# Editing a nanobody against cellulose synthase

Target, cellulose synthase from Sphaerotilaceae (possibly a single domain): MKRPTSDHDYHQQHQCSRQWRPFLLCLGQELAERLGPDGARALMRRLGGAMSRERPLPALELLPDLEAAMNTLWSDMDWGWVELQDTGDALRIVHHCAPLDAAFGVSARAWSGALLEGAYEQWLKAAGAGERLRVRQMPGSSNSPDTTLVFVLTS

Starting nanobody, numbered sequentially along its chain: QVQLVESGGGSVQAGGSLRLSCAASGSISSINAMGWFRQAPGKEREGVAALSRSGVYTYYADSVKGRFTVSLDNAKNTVYLQMNSLKPEDTALYYCAAAEFRVTVLISSVFYDYWGQGTQVTVSA

This is the structural model for those sequences.
């Protein structure tokens, strides 16, 4: 691992356990090679859904309370934090400091964000979001150097 | 299957008041929130007010805060929008909407599963 050149680089390099990082990087490469980007995305969505099923949210009525409950769970996992925004057109989901690059490498950005698509979609559907609604990563949001990812819940 | 029927629209002079009603019928036990939306000619539909099933939590758009009040009559399965101090810019087709989503008091239309036909409100200068 190269010496970090900034505080930001240091945090990026330590977002994944050294015990698991070499395995996850290799696993990510094998998944991409074997499944292609569409197959890897589909697998990630299923895995994200499964992770959220294992960590269900309590029944909550207000968006700020839902956000706080999600952030308790994200904090417990060291997976960053989320901001939920009711824009009038959609629910925007802004996930900060996701550990996906540290785990799967920057080259996996084409598909790794689908894990959060599945995770958020599972939580929101469990809260009663209709079947017509899907969580989808917004184009271009994977280019951020601070690993911020943006999703929308829309039809 | 939920059906929503709005009533109470009409014409009124600026400064006047109107009370809109939205009667819900059908599978209403699954409804966790009700909301009012409006669409003026040439404009996008916008959220006006929302109310949780319990009636405890409410939301109002900044443009109507202090002038409009949303309320619920559980015995009649009817939500109301009391509109006071009406302005010409309040002129719009007003829609009632209902959501099964347990997170309530949201203004984005994507959360609302059921919609009424709308009732016209016209406010003259």
């Amino acid at each position: 691992m190269k010496r970090p050149t900034s505080d930001h680089d240091y945090h990026q390099q330590h977002q994944c356990s050294r015990q698991w990082r070499p395995f996850l990087l290799c696993l990510g490469q094998e998944l991409a090679e074997r499944l292609g980007p569409d197959g890897a995305r589909a697998l990630m969505r299923r895995l994200g859904g499964a992770m959220s099923r294992e960590r269900p949210l309590p029944a909550l009525e207000l968006l700020p309370d839902l956000e706080a409950a999600m952030n308790t769970l994200w904090s417990d996992m060291d997976w960053g934090w989320v901001e939920l925004q009711d824009t009038g057109d959609a629910l925007r989901i802004v996930h900060h400091c996701a550990p996906l690059d540290a785990a799967f490498g920057v080259s996996a950005r084409a598909w790794s964000g689908a894990l959060l698509e599945g995770a958020y979609e599972q939580w929101l559907k469990a809260a009663g979001a209709g079947e017509r609604l899907r969580v989808r990563q917004m184009p271009g949001s994977s280019n951020s150097p601070d690993t911020t990812l943006v999703f929308v819940l829309t039809s | 299957q939920v059906q929503l029927v709005e009533s109470g629209g009409g014409s009124v002079q600026a400064g006047g008041s109107l009370r809109l009603s939205c009667a819900a019928s059908g599978s209403i036990s699954s409804i966790n929130a009700m909301g009012w939306f409006r669409q003026a000619p040439g404009k996008e539909r916008e959220g006006v007010a929302a109310l949780s099933r319990s009636g405890v939590y409410t939301y109002y758009a900044d443009s109507v805060k202090g002038r409009f009040t949303v309320s619920l009559d559980n015995a009649k399965n009817t939500v109301y929008l009391q509109m006071n101090s009406l302005k010409p810019e309040d002129t719009a087709l007003y829609y009632c909407a209902a959501a099964e989503f347990r997170v309530t008091v949201l203004i984005s239309s994507v959360f609302y599963d059921y919609w009424g036909q709308g009732t016209q409100v016209t406010v003259s200068a």

Nothing was measured in a laboratory; all structures and binding effects are computed predictions.

## Trial 1: T104N

Thr104, in the binder's CDR3 loop, was hydrogen-bonded to the backbone of target Glu61, partly through its own backbone. With asparagine there, predicted affinity decreased, and the starting design remained the parent, the best design so far. The variant could not be placed reliably on the target. Threonine's branched side chain may help keep the loop extended for backbone pairing.

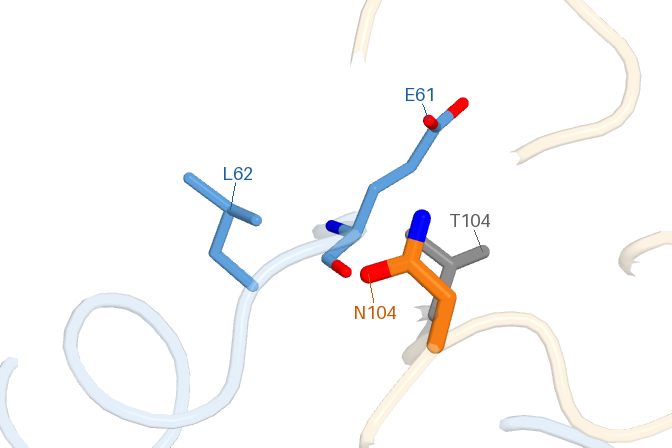
T104N beside target Glu61 and Leu62, with the old side chain gray, the new one orange and target residues blue. Dashes in these pictures mark polar contacts in a single prediction; the discussion ignores those that don't recur across predictions.

## Trial 2: V103M

Val103 in CDR3 rested against target Glu61, Leu62, Leu63 and Leu66. Methionine left predicted affinity essentially unchanged and was not kept. It reached target Leu60 but gave up Leu63, while binder Val110 gained target Thr154 and binder Thr104 lost a hydrogen bond to Glu61. The gains and losses probably cancelled.

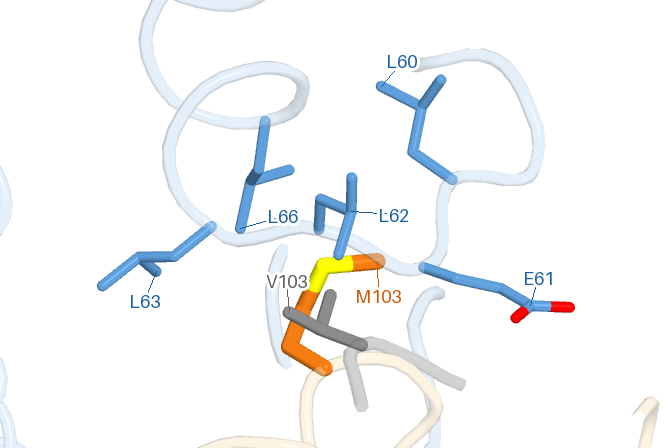
V103M among target Leu60, Glu61, Leu62, Leu63 and Leu66.

## Trial 3: S108G and F111G

In CDR3, Ser108 hydrogen-bonded to target Asp86 and the backbones of Gly88 and Ala90, while Phe111 leaned on target Leu91. Replacing both with glycine decreased predicted affinity, and no dependable binding arrangement emerged. Losing the hydroxyl, losing the ring or loosening the loop could each have been responsible.

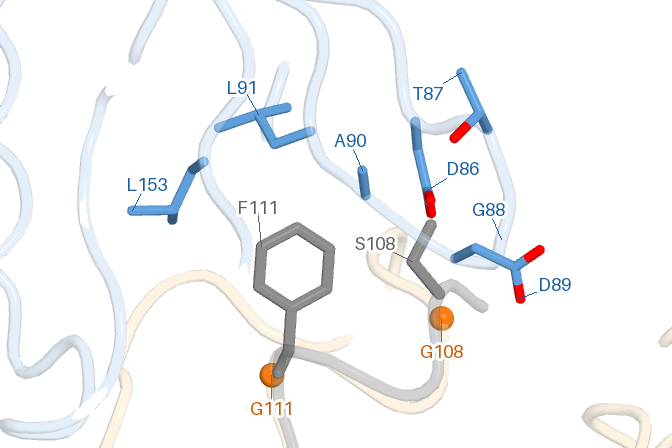
S108G and F111G with target Asp86 through Leu91 and Leu153.

## Trial 4: I107G

Ile107 of CDR3 used its backbone to hydrogen-bond to target Asp86. Predicted affinity decreased with glycine, which lost that bond and only grazed target Gly88. New contacts appeared elsewhere, but binder Val103 and Leu106 lost target Leu62 and Leu63, respectively. A side chain can support a backbone bond by restricting the loop's shape, as isoleucine likely did.

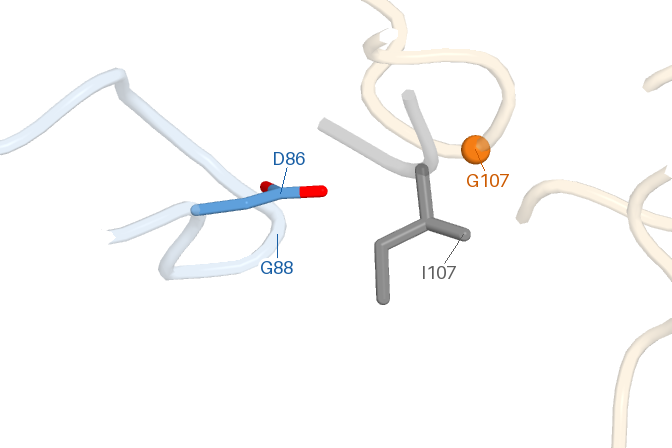
I107G near target Asp86 and Gly88.

## Trial 5: F101W

The ring of CDR3 Phe101 lay across target Leu124, Ala127, Gly128 and Ala129. Enlarging it to tryptophan brought a decrease in predicted affinity. The modelled complex was too uncertain to assign contacts, but the larger ring may not have fitted so close to the target's backbone.

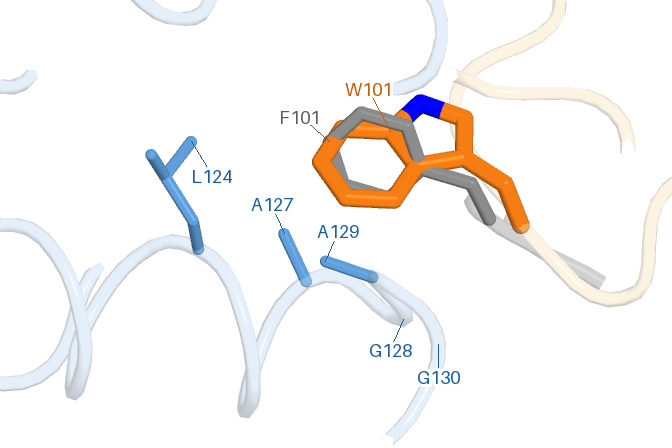
F101W with target Leu124 and Ala127 through Gly130.

## Trial 6: T104N and L106I

Within CDR3, Thr104 paired with the backbone of target Glu61, and Leu106 touched target Leu63 and Asp86. Editing both decreased predicted affinity and left the binder's placement unresolved. T104N had already done this alone, so the effect of L106I remained unknown.

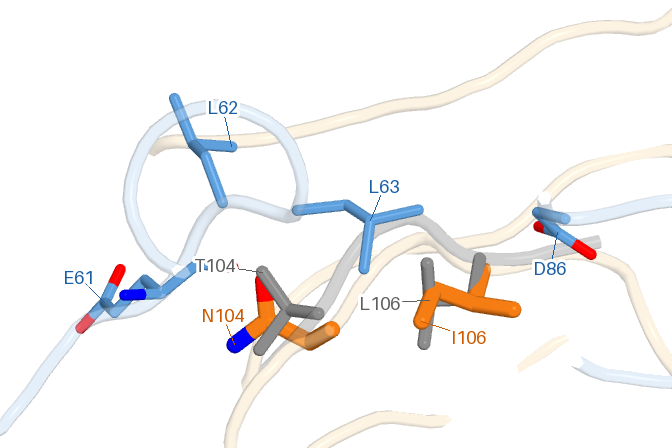
T104N and L106I near target Glu61, Leu62, Leu63 and Asp86.

## Trial 7: S54N

Ser54, in the binder's CDR2, only brushed target Glu61. With asparagine, predicted affinity increased, and this variant became the parent. Asn54 had no consistent contact with the target, so the contacts did not explain the gain.

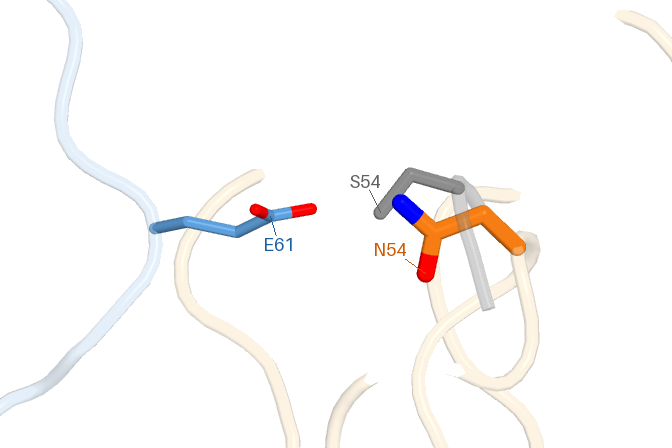
S54N near target Glu61.

## Trial 8: F101V and T104S

In the new parent's CDR3, Phe101 covered target Ala127, Gly128 and Ala129, and Thr104 still bonded to target Glu61. Predicted affinity decreased sharply when both were made smaller, and no trustworthy complex resulted. Valine covers less surface than phenylalanine, and serine constrains a backbone less than threonine; either might have mattered.

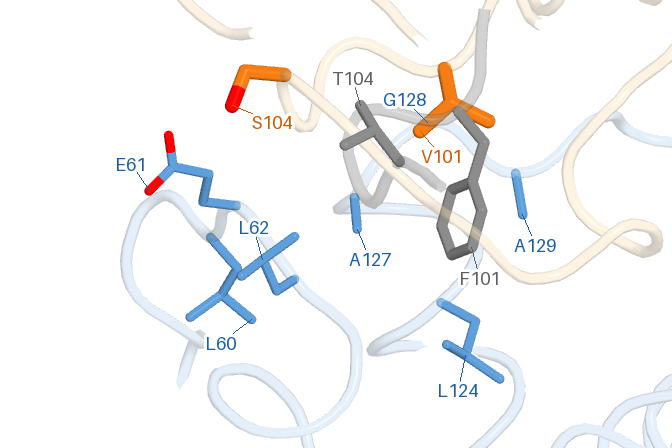
F101V and T104S with target Leu60 through Leu62, Leu124 and Ala127 through Ala129.

## Trial 9: N32K

Asn32, in the binder's CDR1, made no lasting contact with the target. Lysine caused a large decrease in predicted affinity and left the binding geometry uncertain. No direct contact accounted for this, though a long, charged side chain might have disturbed the neighbouring loops.

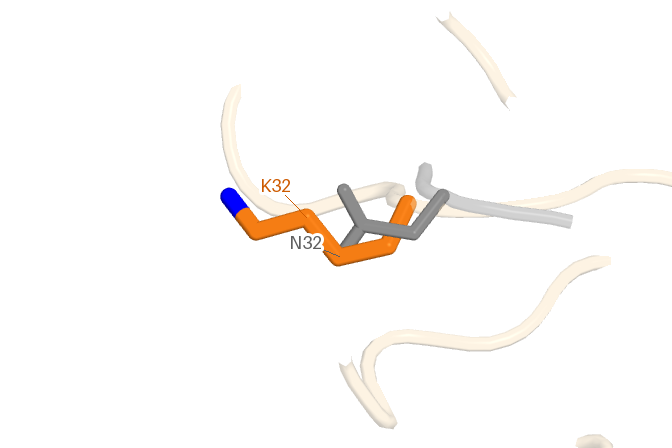
N32K, with no target residue close enough to be drawn.

## Trial 10: V103I

CDR3 Val103 still sat against target Glu61, Leu62, Leu63 and Leu66. Isoleucine increased predicted affinity and joined S54N in the parent. It kept all those neighbours and added target Leu60, which methionine had reached only while losing Leu63. Isoleucine probably suited this hydrophobic patch because it adds a carbon while retaining valine's branch next to the backbone.

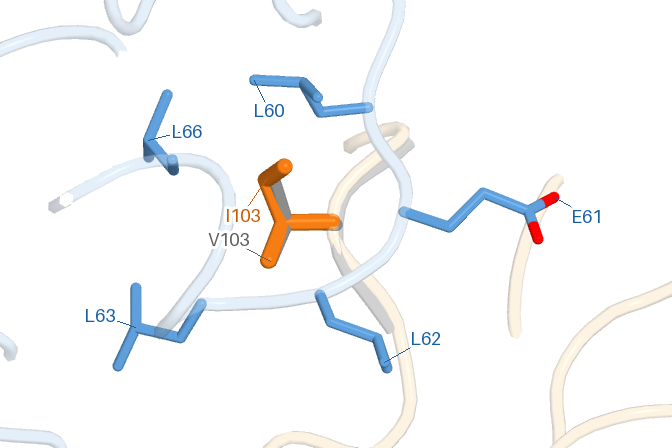
V103I among target Leu60, Glu61, Leu62, Leu63 and Leu66.

## Trial 11: E100I and V110M

In CDR3, Glu100 skimmed target Ala127 and Gly128, while Val110 nestled against target Ala90, Leu133 and Thr154. Together the edits decreased predicted affinity steeply. Ile100 just reached Gly128. Met110 gained a backbone hydrogen bond to target Arg132 but lost Ala90, and binder Ser108 lost its packing against Ala90 and a hydrogen bond to the backbone of target Asp89. Methionine may have displaced this part of the loop, although removing Glu100's charge could also have contributed.

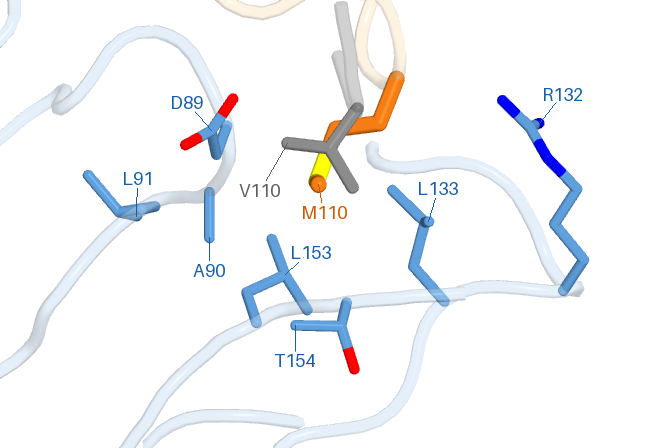
V110M with target Asp89, Ala90, Arg132, Leu133 and Thr154.

## Trial 12: V110I and F111Y

Val110 touched target Ala90, Leu133 and Thr154, and its CDR3 neighbour Phe111 touched target Leu91 and Leu153. Enlarging both produced a large decrease in predicted affinity. Tyr111 added contacts with Ala90 and Leu133 and hydrogen bonds to the backbones of Leu91 and Leu153. Ile110, however, lost valine's packing and made only a backbone bond to target Arg132.

Farther away, binder Ile103 lost target Leu60, binder Leu106 lost target Leu63, and binder Ser108 lost its backbone bond to target Asp86. The added bulk seemed to buy local contacts at the expense of the whole loop's fit.

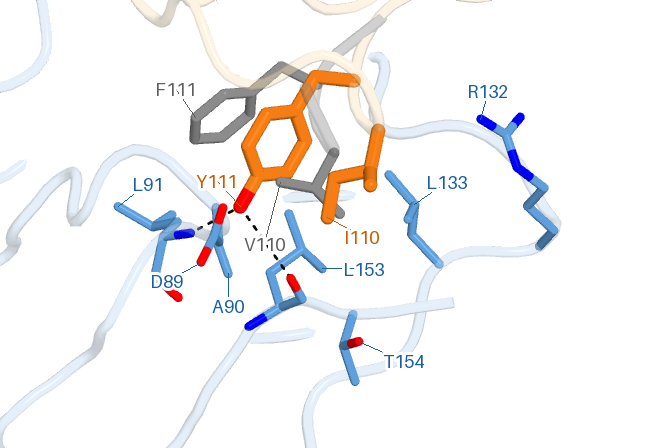
V110I and F111Y with target Ala90, Leu91, Arg132, Leu133, Leu153 and Thr154.

## Trial 13: I103V and V110L

In CDR3, Ile103 contacted target Leu60 through Leu63 and Leu66, while Val110 met target Ala90, Leu133 and Thr154. Predicted affinity decreased greatly with this pair, and the binder had no well-defined position. Reversing V103I presumably cost something. Leucine may also have crowded position 110, but it was not tested alone.

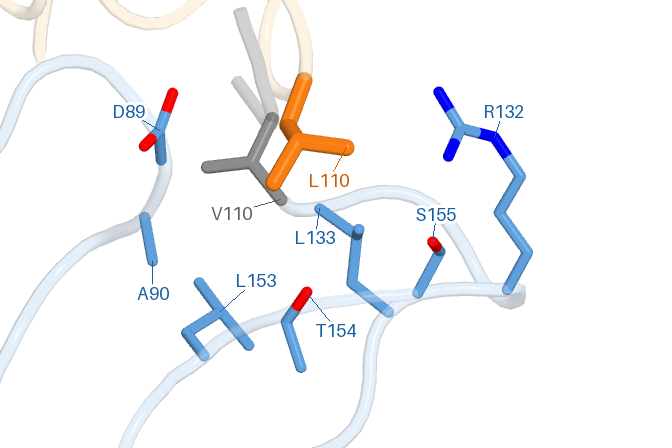
V110L with target Ala90, Arg132, Leu133 and Leu153 through Ser155.

## Trial 14: T104N

Binder Thr104 still hydrogen-bonded to the backbone of target Glu61 in the parent carrying S54N and V103I. In this background, asparagine decreased predicted affinity sharply. Asn104 kept the same hydrogen bonds, so the contacts offered no explanation. Threonine's preference for an extended backbone remained a plausible reason.

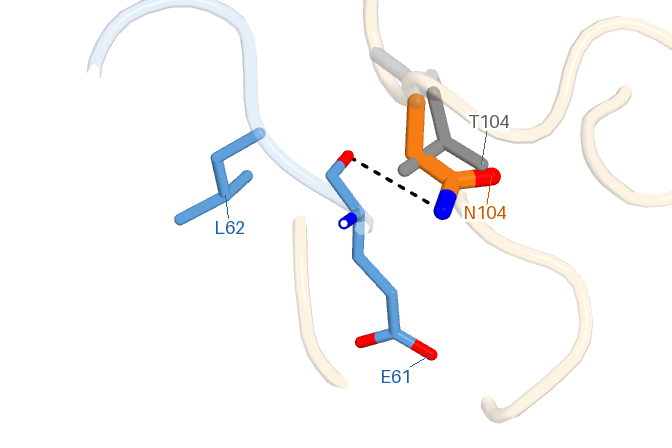
T104N beside target Glu61 and Leu62.

## Trial 15: Y57M

Tyr57 of CDR2 lay against target Glu61 and Leu62. On changing it to methionine, predicted affinity decreased. Met57 touched the same residues, leaving the cause unclear, though a rigid, flat ring may cover them better than a flexible chain.

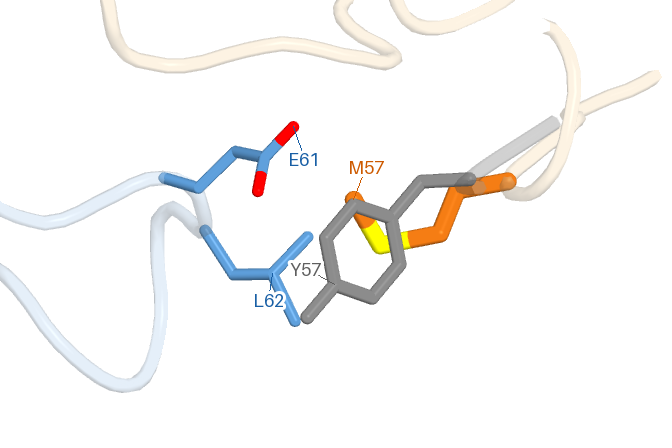
Y57M against target Glu61 and Leu62.

## Trial 16: S30N and S109P

Ser30 in CDR1 had no persistent target contact, and Ser109 in CDR3 lightly touched target Gly88. Predicted affinity increased, and both edits were kept. Asn30 likewise lacked a stable contact, and Pro109 still only grazed Gly88. Proline may have stiffened the loop in a useful shape, but its effect could not be separated from that of S30N.

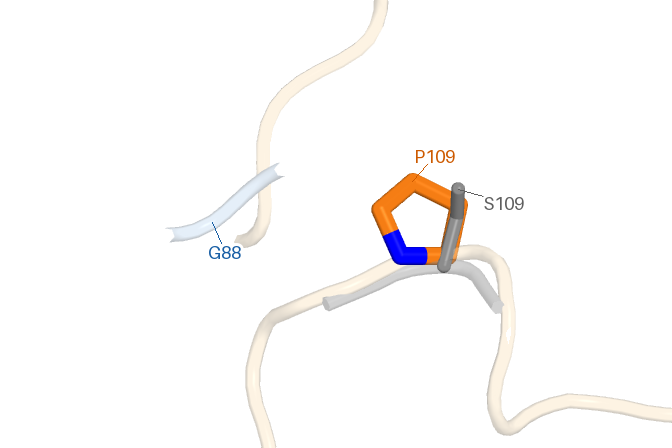
S109P near target Gly88.

## The design with S30N, S54N, V103I and S109P

The best design overall: QVQLVESGGGSVQAGGSLRLSCAASGSISNINAMGWFRQAPGKEREGVAALSRNGVYTYYADSVKGRFTVSLDNAKNTVYLQMNSLKPEDTALYYCAAAEFRITVLISPVFYDYWGQGTQVTVSA

Its predicted affinity was far higher than that of the starting design, and its interface was modelled with moderate confidence.

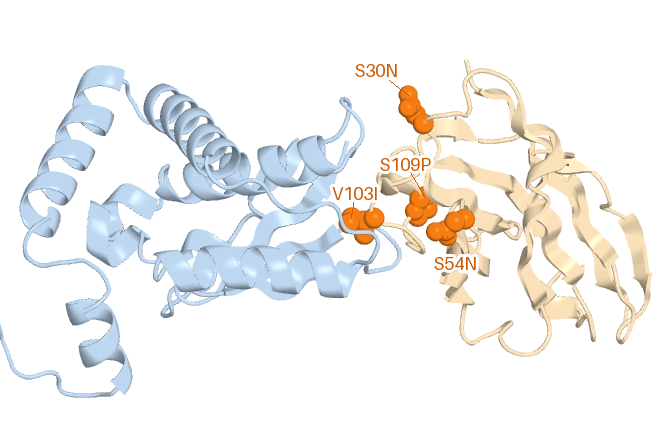
The whole final complex, with the target pale blue, the binder pale orange and the side chains changed by S30N, S54N, V103I and S109P as orange spheres.

## What this target wants from a binder

The predictions favored a CDR3 that combined closely fitted hydrophobic side chains with backbone hydrogen bonds. Isoleucine at binder position 103 best suited the target's leucine patch, phenylalanine at 101 suited the surface around target Gly128, and threonine at 104 was preferred opposite target Glu61, with aromatic Tyr57 of CDR2 alongside.

Binder Leu106, Ile107 and the small, polar Ser108 held the region around target Asp86, while compact Val110 and aromatic Phe111 met target Leu133 and Leu91. Binder Arg102 bonded to the backbones of target Ala126 and Ala127, and target Arg132 engaged binder Tyr112's backbone and formed a salt bridge with binder Asp113. These three binder positions were never varied.

The predictions disfavored glycine substitutions in CDR3, tryptophan at 101, asparagine at 104, methionine at 57, lysine at 32 and every pair of edits that enlarged position 110. They favored preserving the loop's fit, adding a little branched bulk at 103, and making modest changes outside the main contacts: Asn54, and Asn30 together with Pro109.